The target is a DUF721 domain-containing protein from Gracilibacteria bacterium.

Target sequence: MKKLSIQDFNTNFRSNRDIETALAWNALKKYLEENNQSRVFASVKSIKVGEKNITISTKKSIINQELTMMKEGLIRSFEAAIKPLRDFKCEKIYFN

Starting nanobody, numbered sequentially rather than by an antibody scheme: EVQLVESGGGLVQAGGSLRLSCVASGIGANLDLMAWYRQPPGNERDWVATIYRSSTAYADSVKGRFTVSRDNAKNTLYLQMNSLEPEDTATYYCWDFNRQIWGQGTLVTVSS

Every structure and binding outcome here is a computed prediction, and nothing was measured in the lab.

The first variant was L33I/T50S. The binder's L33, in CDR1, rested against target residues A22 and L23, while T50 in CDR2 only grazed the target's I19. The result was a large predicted loss, with no reliable binding pose. Both mutations are conservative, but moving a branch point or removing a methyl group may be enough to spoil a close fit.

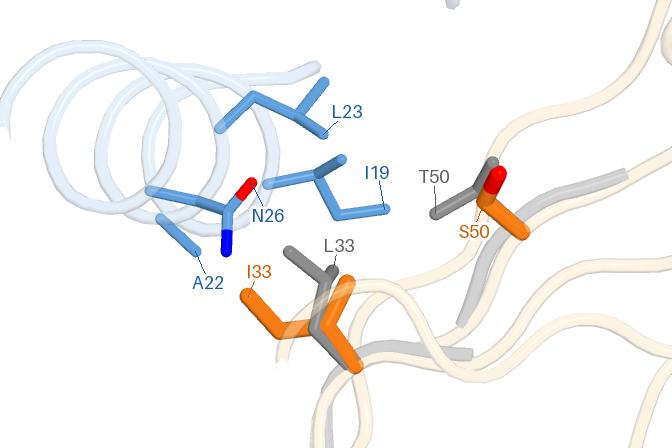
L33I/T50S overlaid on the parent pose near target I19, A22, L23 and N26, with old side chains in gray, new ones in orange and target residues in blue. These views use one predicted model apiece and draw its polar contacts as dashes; the text goes by what most predictions agree on, which may be fewer bonds.

S55E/F97S changed two loops. In CDR2, S55 hydrogen-bonded to the target's D18 and touched I19. In CDR3, F97 lay against target L23 and made a backbone hydrogen bond to N26. Predicted affinity fell sharply, and the complex could not be modelled with confidence. Glutamate may be repelled by D18, and serine offers L23 little nonpolar surface, so either could be responsible.

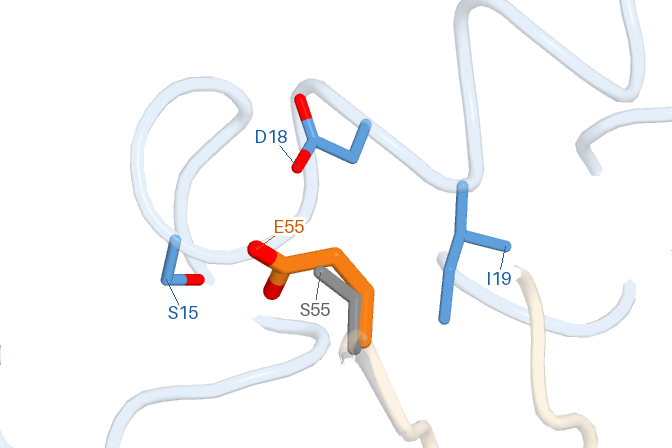
S55E overlaid on the parent pose beside target S15, D18 and I19.

T50D put a negative charge in place of the threonine at the edge of target I19. This variant was predicted to bind much worse and had no dependable pose. A carboxylate is costly to strip of water, and the nonpolar I19 would probably offer nothing in return.

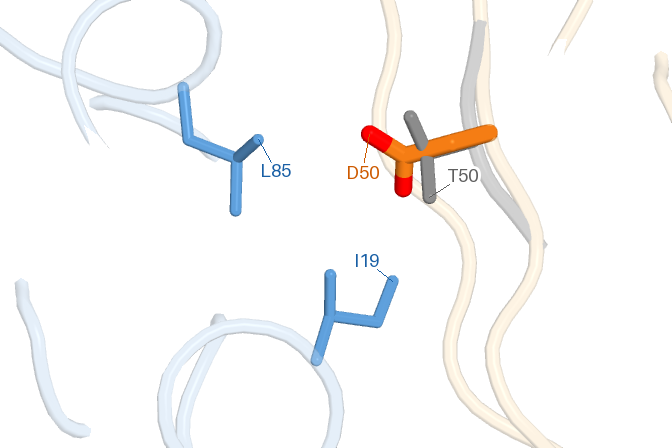
T50D overlaid on the parent pose near target I19 and L85.

T50H/Y52V altered the same threonine along with CDR2's Y52, whose ring covered the target's D18 and A22. The pair was predicted to be very harmful, leaving the binder's placement uncertain. Histidine might crowd position 50, while valine is probably too short to cover what tyrosine did.

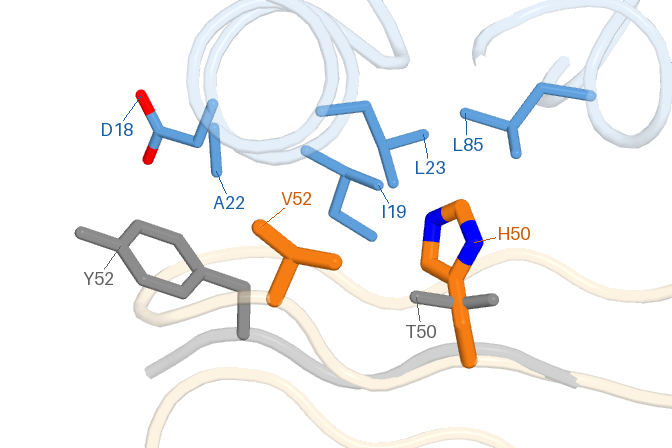
T50H/Y52V overlaid on the parent pose among target D18, I19, A22, L23 and L85.

Next came A57P/Y58R, in CDR2. A57 sat against the target's L85, and Y58 had no consistent contact. Predicted affinity decreased greatly, and no convincing pose emerged. Proline restricts the backbone and removes an amide hydrogen, which could distort this stretch, though the arginine may also have contributed.

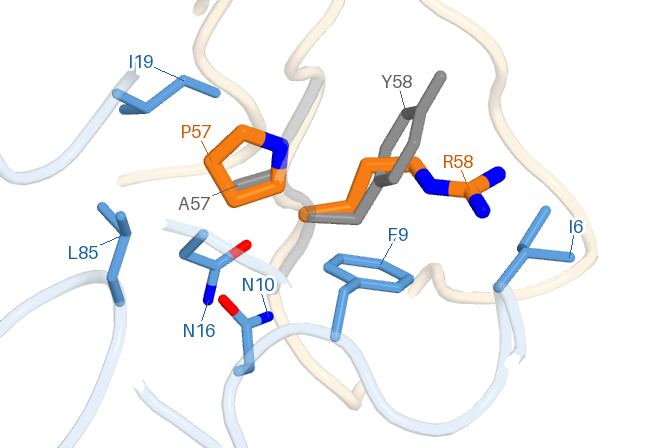
A57P/Y58R overlaid on the parent pose, with target residues including N16, I19 and L85.

Y52D replaced only the tyrosine lying over target D18 and A22. It brought a large predicted loss and no trustworthy pose. Aspartate gives up the broad ring and would set a negative charge near D18, both plausible penalties.

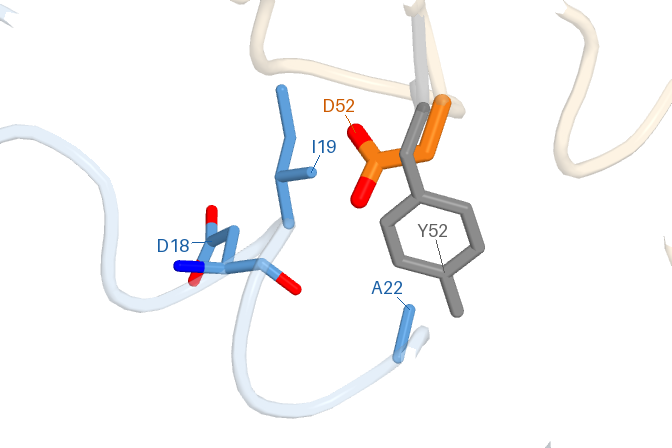
Y52D overlaid on the parent pose beside target D18, I19 and A22.

L33V/F97Q changed both binder residues that leaned on the target's L23, shortening the leucine and making the phenylalanine polar. The variant was predicted to bind far worse, without settling into a clear pose. Together the mutations may have left L23 poorly covered, but their separate effects could not be read from this pair.

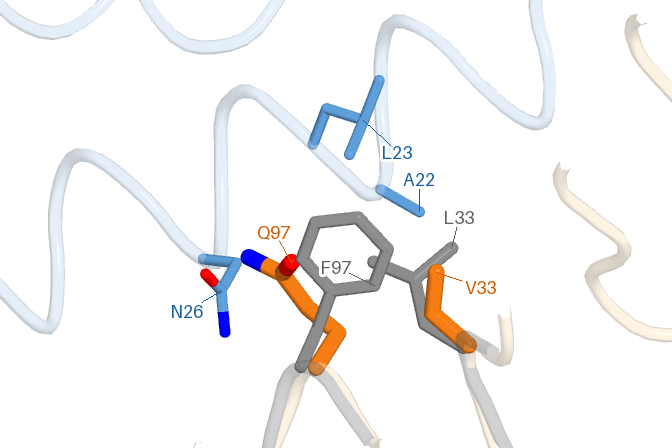
L33V/F97Q overlaid on the parent pose near target A22, L23 and N26.

Y52R/F97L removed the aromatic rings that met the target at D18 and A22 and at L23, respectively. Predicted affinity dropped steeply, and the pose was unreliable. Arginine could in principle pair with D18, and leucine is still hydrophobic, but these general affinities were apparently not enough here.

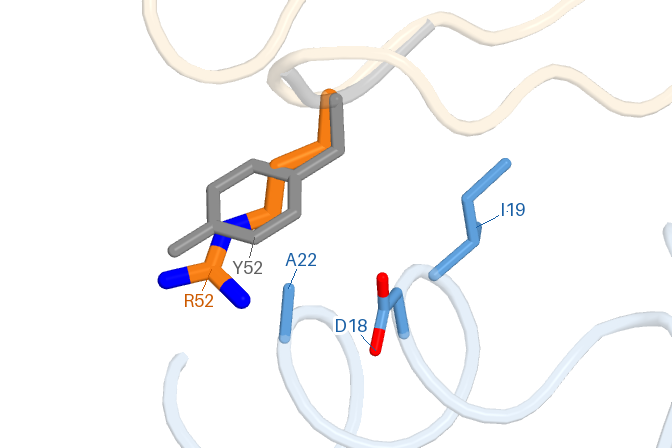
Y52R overlaid on the parent pose near target D18, I19 and A22.

S55N/T56R changed the serine bonded to target D18 and its CDR2 neighbor, which lightly brushed target N16 and I19. This was a clear but more moderate predicted loss. N55 touched the target's S15 and I19 without the hydrogen bond to D18, and R56 stayed peripheral. The binder's Y52 also lost contact with D18, so a looser hold on that part of the helix may explain the decline.

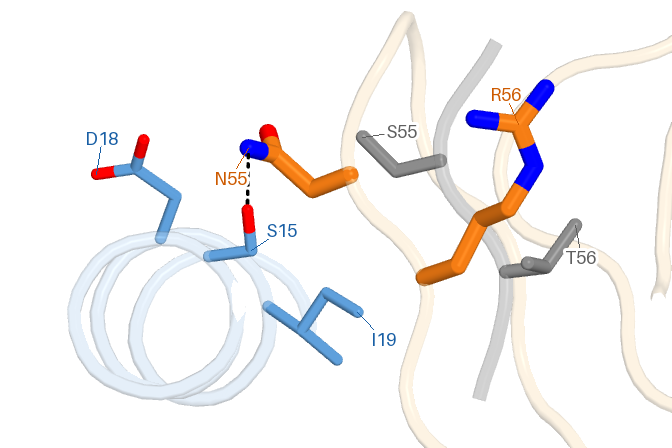
S55N/T56R beside target S15, D18 and I19.

Y52R was then tried alone, replacing the ring over target D18 and A22 while keeping the binder's F97. It was predicted to be very harmful, again with no credible pose. Arginine was thus enough for a large predicted loss without F97L, suggesting that the shape of tyrosine matters more than a charge complementary to D18.

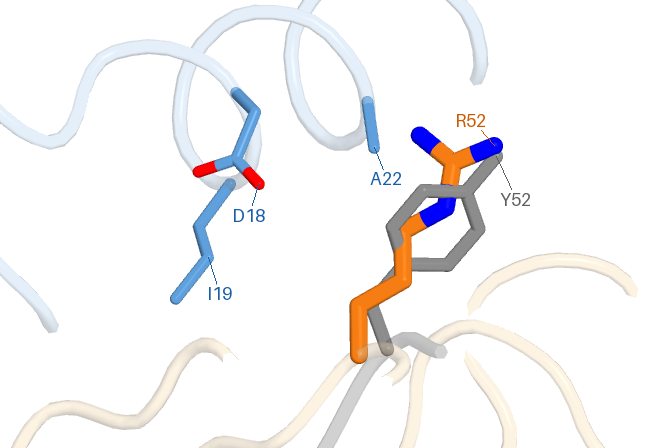
Y52R alone, with target D18, I19 and A22.

G28N/T56I combined a CDR1 glycine that had no steady target contact with the threonine skimming target N16 and I19. The variant was predicted to bind better and became the parent sequence. N28 made no lasting contact either, and I56 only brushed the target's S15 and I19, although the binder's L33 now reached target N26. These contacts do not clearly explain the gain or show which mutation supplied it.

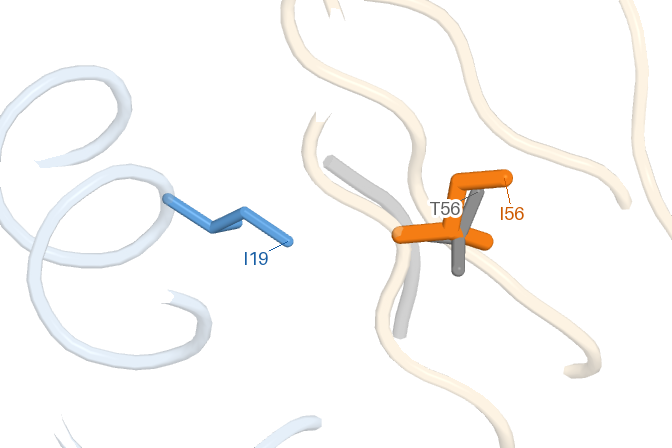
T56I beside target I19.

F97D/Q100S, made on this new parent, changed CDR3. F97 had its contact with target L23 and its backbone bond to N26, and Q100 rested against target K30. Predicted affinity increased, and both mutations were carried forward. D97 hydrogen-bonded to N26 and engaged K30 through a salt bridge and a backbone hydrogen bond, while S100 also hydrogen-bonded to K30. Elsewhere in the binder, S55 and N98 regained hydrogen bonds to target D18 and N26, respectively, and L33 let go of N26. Short polar side chains seem well matched to this asparagine and lysine, though the credit belongs to the pair.

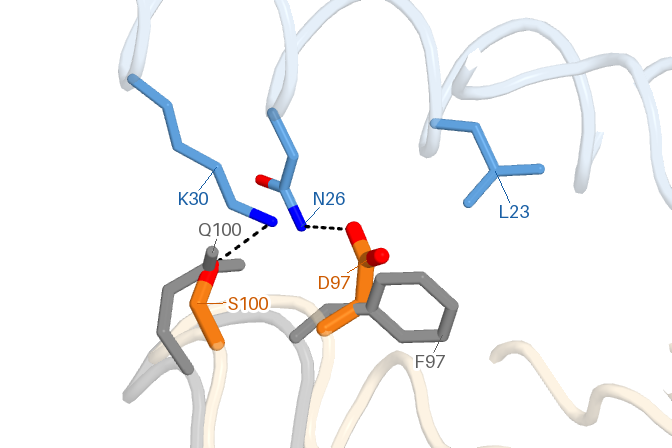
F97D/Q100S with target L23, N26 and K30.

L33V, this time alone, shortened the leucine that sat on target A22 and L23. It gave a predicted gain and joined the parent sequence. V33 kept both contacts, while the binder's D97 now touched L23 and N98 nestled against N26. The smaller side chain may have let CDR3 settle closer to the helix. The same mutation had been part of a large predicted loss alongside F97Q, so either the glutamine was at fault or valine needs the newer surroundings.

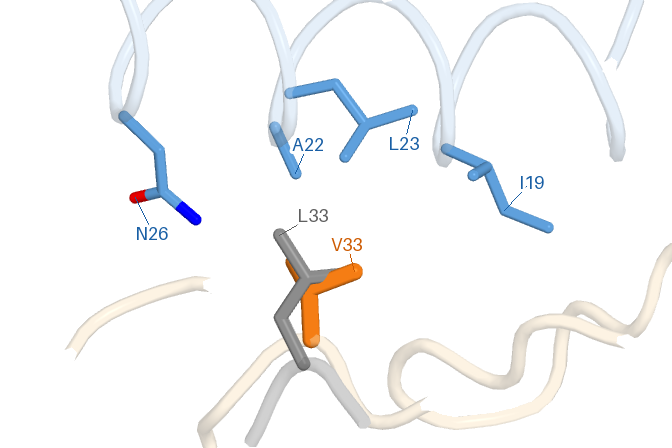
L33V among target I19, A22, L23 and N26.

V33W/A57Q enlarged two small binder residues, the valine on target A22 and L23 and the alanine on target L85. The variant was predicted to bind much worse, and no well-defined complex formed in the model. Tryptophan probably overfills a space suited to valine, and glutamine brings a longer, polar group to a leucine contact.

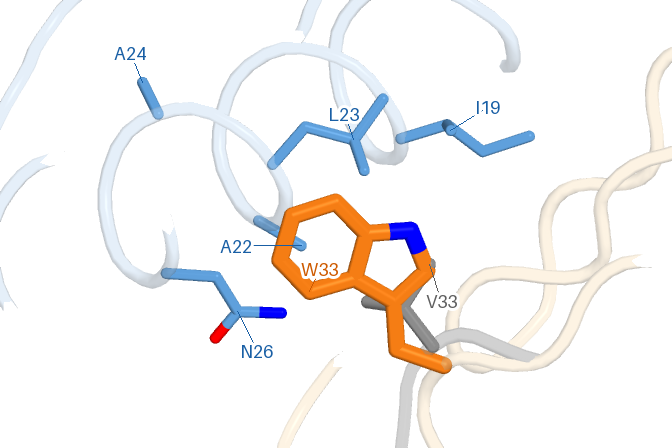
V33W overlaid on the parent pose near target I19, A22, L23, A24 and N26.

I56L/D97T changed the isoleucine at the fringe of target N16 and I19, and the aspartate engaging target L23, N26 and K30. A large predicted loss followed. L56 remained marginal, and T97 kept only the backbone bond to K30. The binder's V33 also came away from A22 and L23, and N98 no longer packed against N26. Losing the carboxylate is the likelier cause, although it was not tested alone.

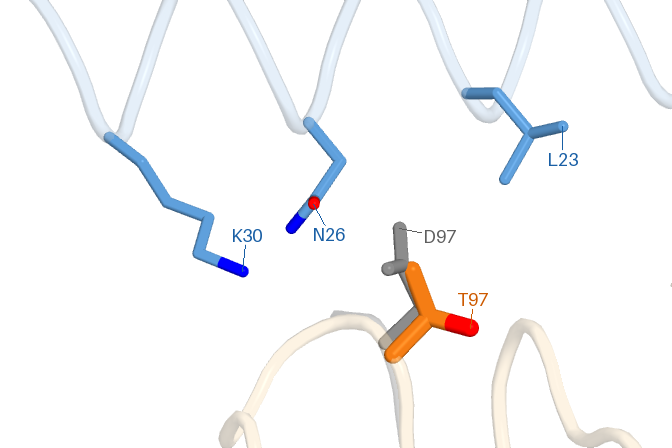
D97T with target L23, N26 and K30.

Y52M swapped the ring over target D18 and A22 for a flexible, nonpolar chain. Predicted affinity decreased sharply. M52 touched D18, I19 and A22, but the pose shifted and the binder's V33 lost both A22 and L23. Given the valine, aspartate and arginine variants as well, the rigid tyrosine ring may help seat the whole binder, something that merely reaching the same residues does not do.

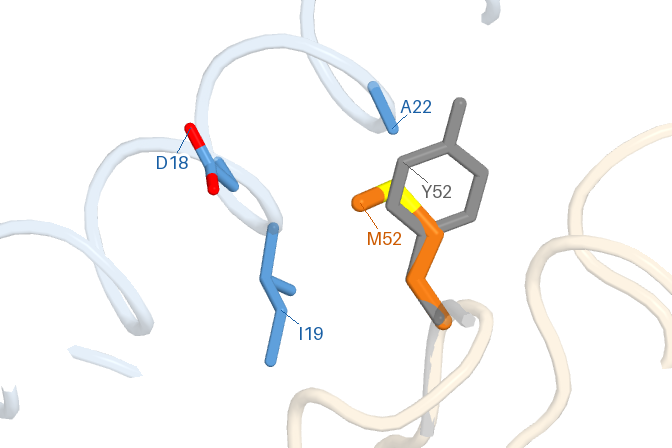
Y52M beside target D18, I19 and A22.

S54G/D97V paired a CDR2 serine that had no regular target contact with the aspartate bonded to target N26 and K30. This was predicted to be very harmful, and the pose could not be pinned down. Valine can make neither a salt bridge nor a side-chain hydrogen bond, and glycine may also have loosened CDR2.

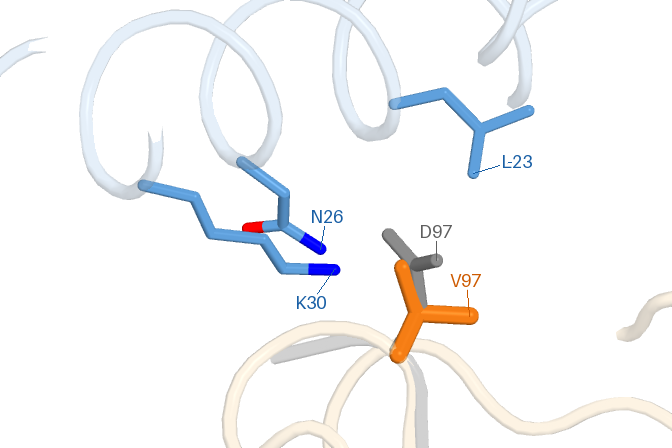
D97V overlaid on the parent pose near target L23, N26 and K30.

S55T/D97E added one carbon to each residue. S55 by now lay against target S15 and I19, and D97 spanned target L23, N26 and K30. The variant was predicted to bind far worse. E97 kept the L23 contact and both the salt bridge and backbone bond with K30, but lost the hydrogen bond to N26. T55 lost S15, and the binder's V33 slipped off L23. Preserving the charge was not sufficient, perhaps because aspartate's length lets it serve N26 and K30 together, though the threonine may share the blame.

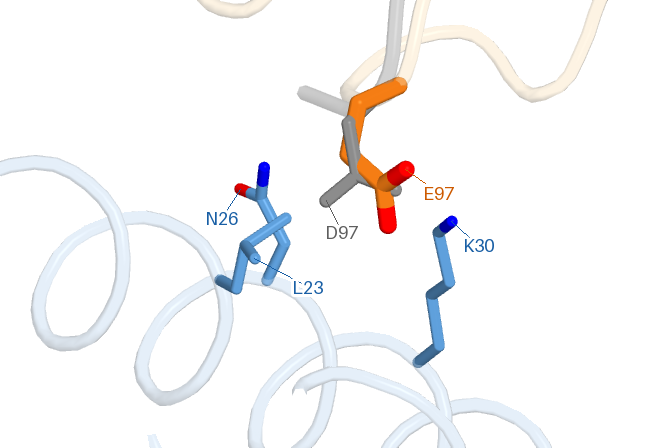
D97E with target L23, N26 and K30.

D97V/S100T changed both CDR3 residues that bonded to the target's K30. The outcome was a large predicted loss, with no reliable pose. Threonine retains a hydroxyl, whereas valine discards the charge, so D97V is the stronger suspect, particularly as both variants containing it fared alike.

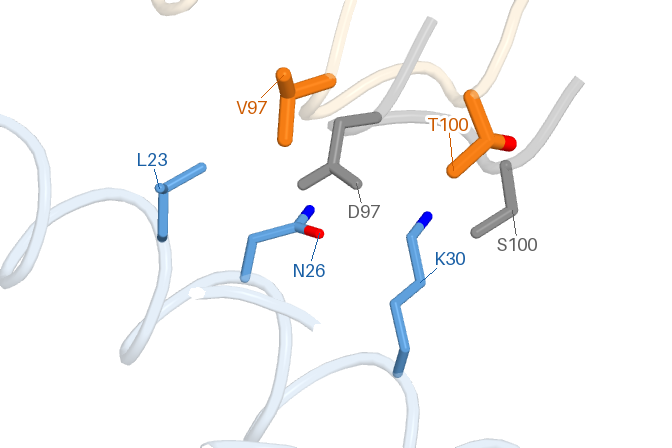
D97V/S100T overlaid on the parent pose near target L23, N26 and K30.

The best design overall carried G28N/L33V/T56I/F97D/Q100S. It had a confidently modelled interface and was predicted to bind far better than the starting nanobody.

Final sequence: EVQLVESGGGLVQAGGSLRLSCVASGINANLDVMAWYRQPPGNERDWVATIYRSSIAYADSVKGRFTVSRDNAKNTLYLQMNSLEPEDTATYYCWDDNRSIWGQGTLVTVSS

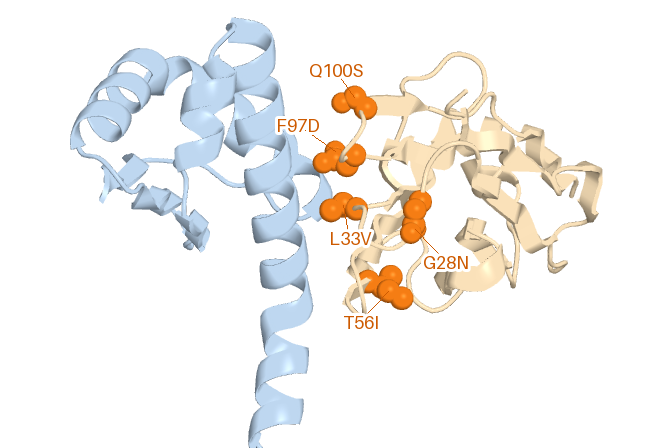
The whole final complex, with the target in pale blue, the binder in pale orange and side chains that differ from the start as orange spheres.

Against this target, the predictions favor a binder that fits closely over the helical face running from S15 to K30. At its nonpolar middle, target A22 and L23 are best met by a compact hydrophobic residue at binder position 33, where valine improved on leucine. Position 52 favors tyrosine over target D18 and A22, as every replacement tried came with a large predicted loss. Small residues, the binder's T50 and S55, sit against target I19, while framework W47 covers target P84 and L85, joined at L85 by the binder's A57.

At the target's N26 and K30, the predictions favor short polar side chains in CDR3: aspartate at 97 to engage both, asparagine at 98 for N26, and serine at 100 for K30. N28 and I56 came along with a predicted gain but have no clear role in the interface.

The predictions argue against a negative charge at binder position 50 and against giving up the ring at 52. Less firmly, because these changes were only tried in pairs, they disfavor bulk at 33, proline or glutamine at 57, larger residues at 55, and neutralizing or lengthening the aspartate at 97.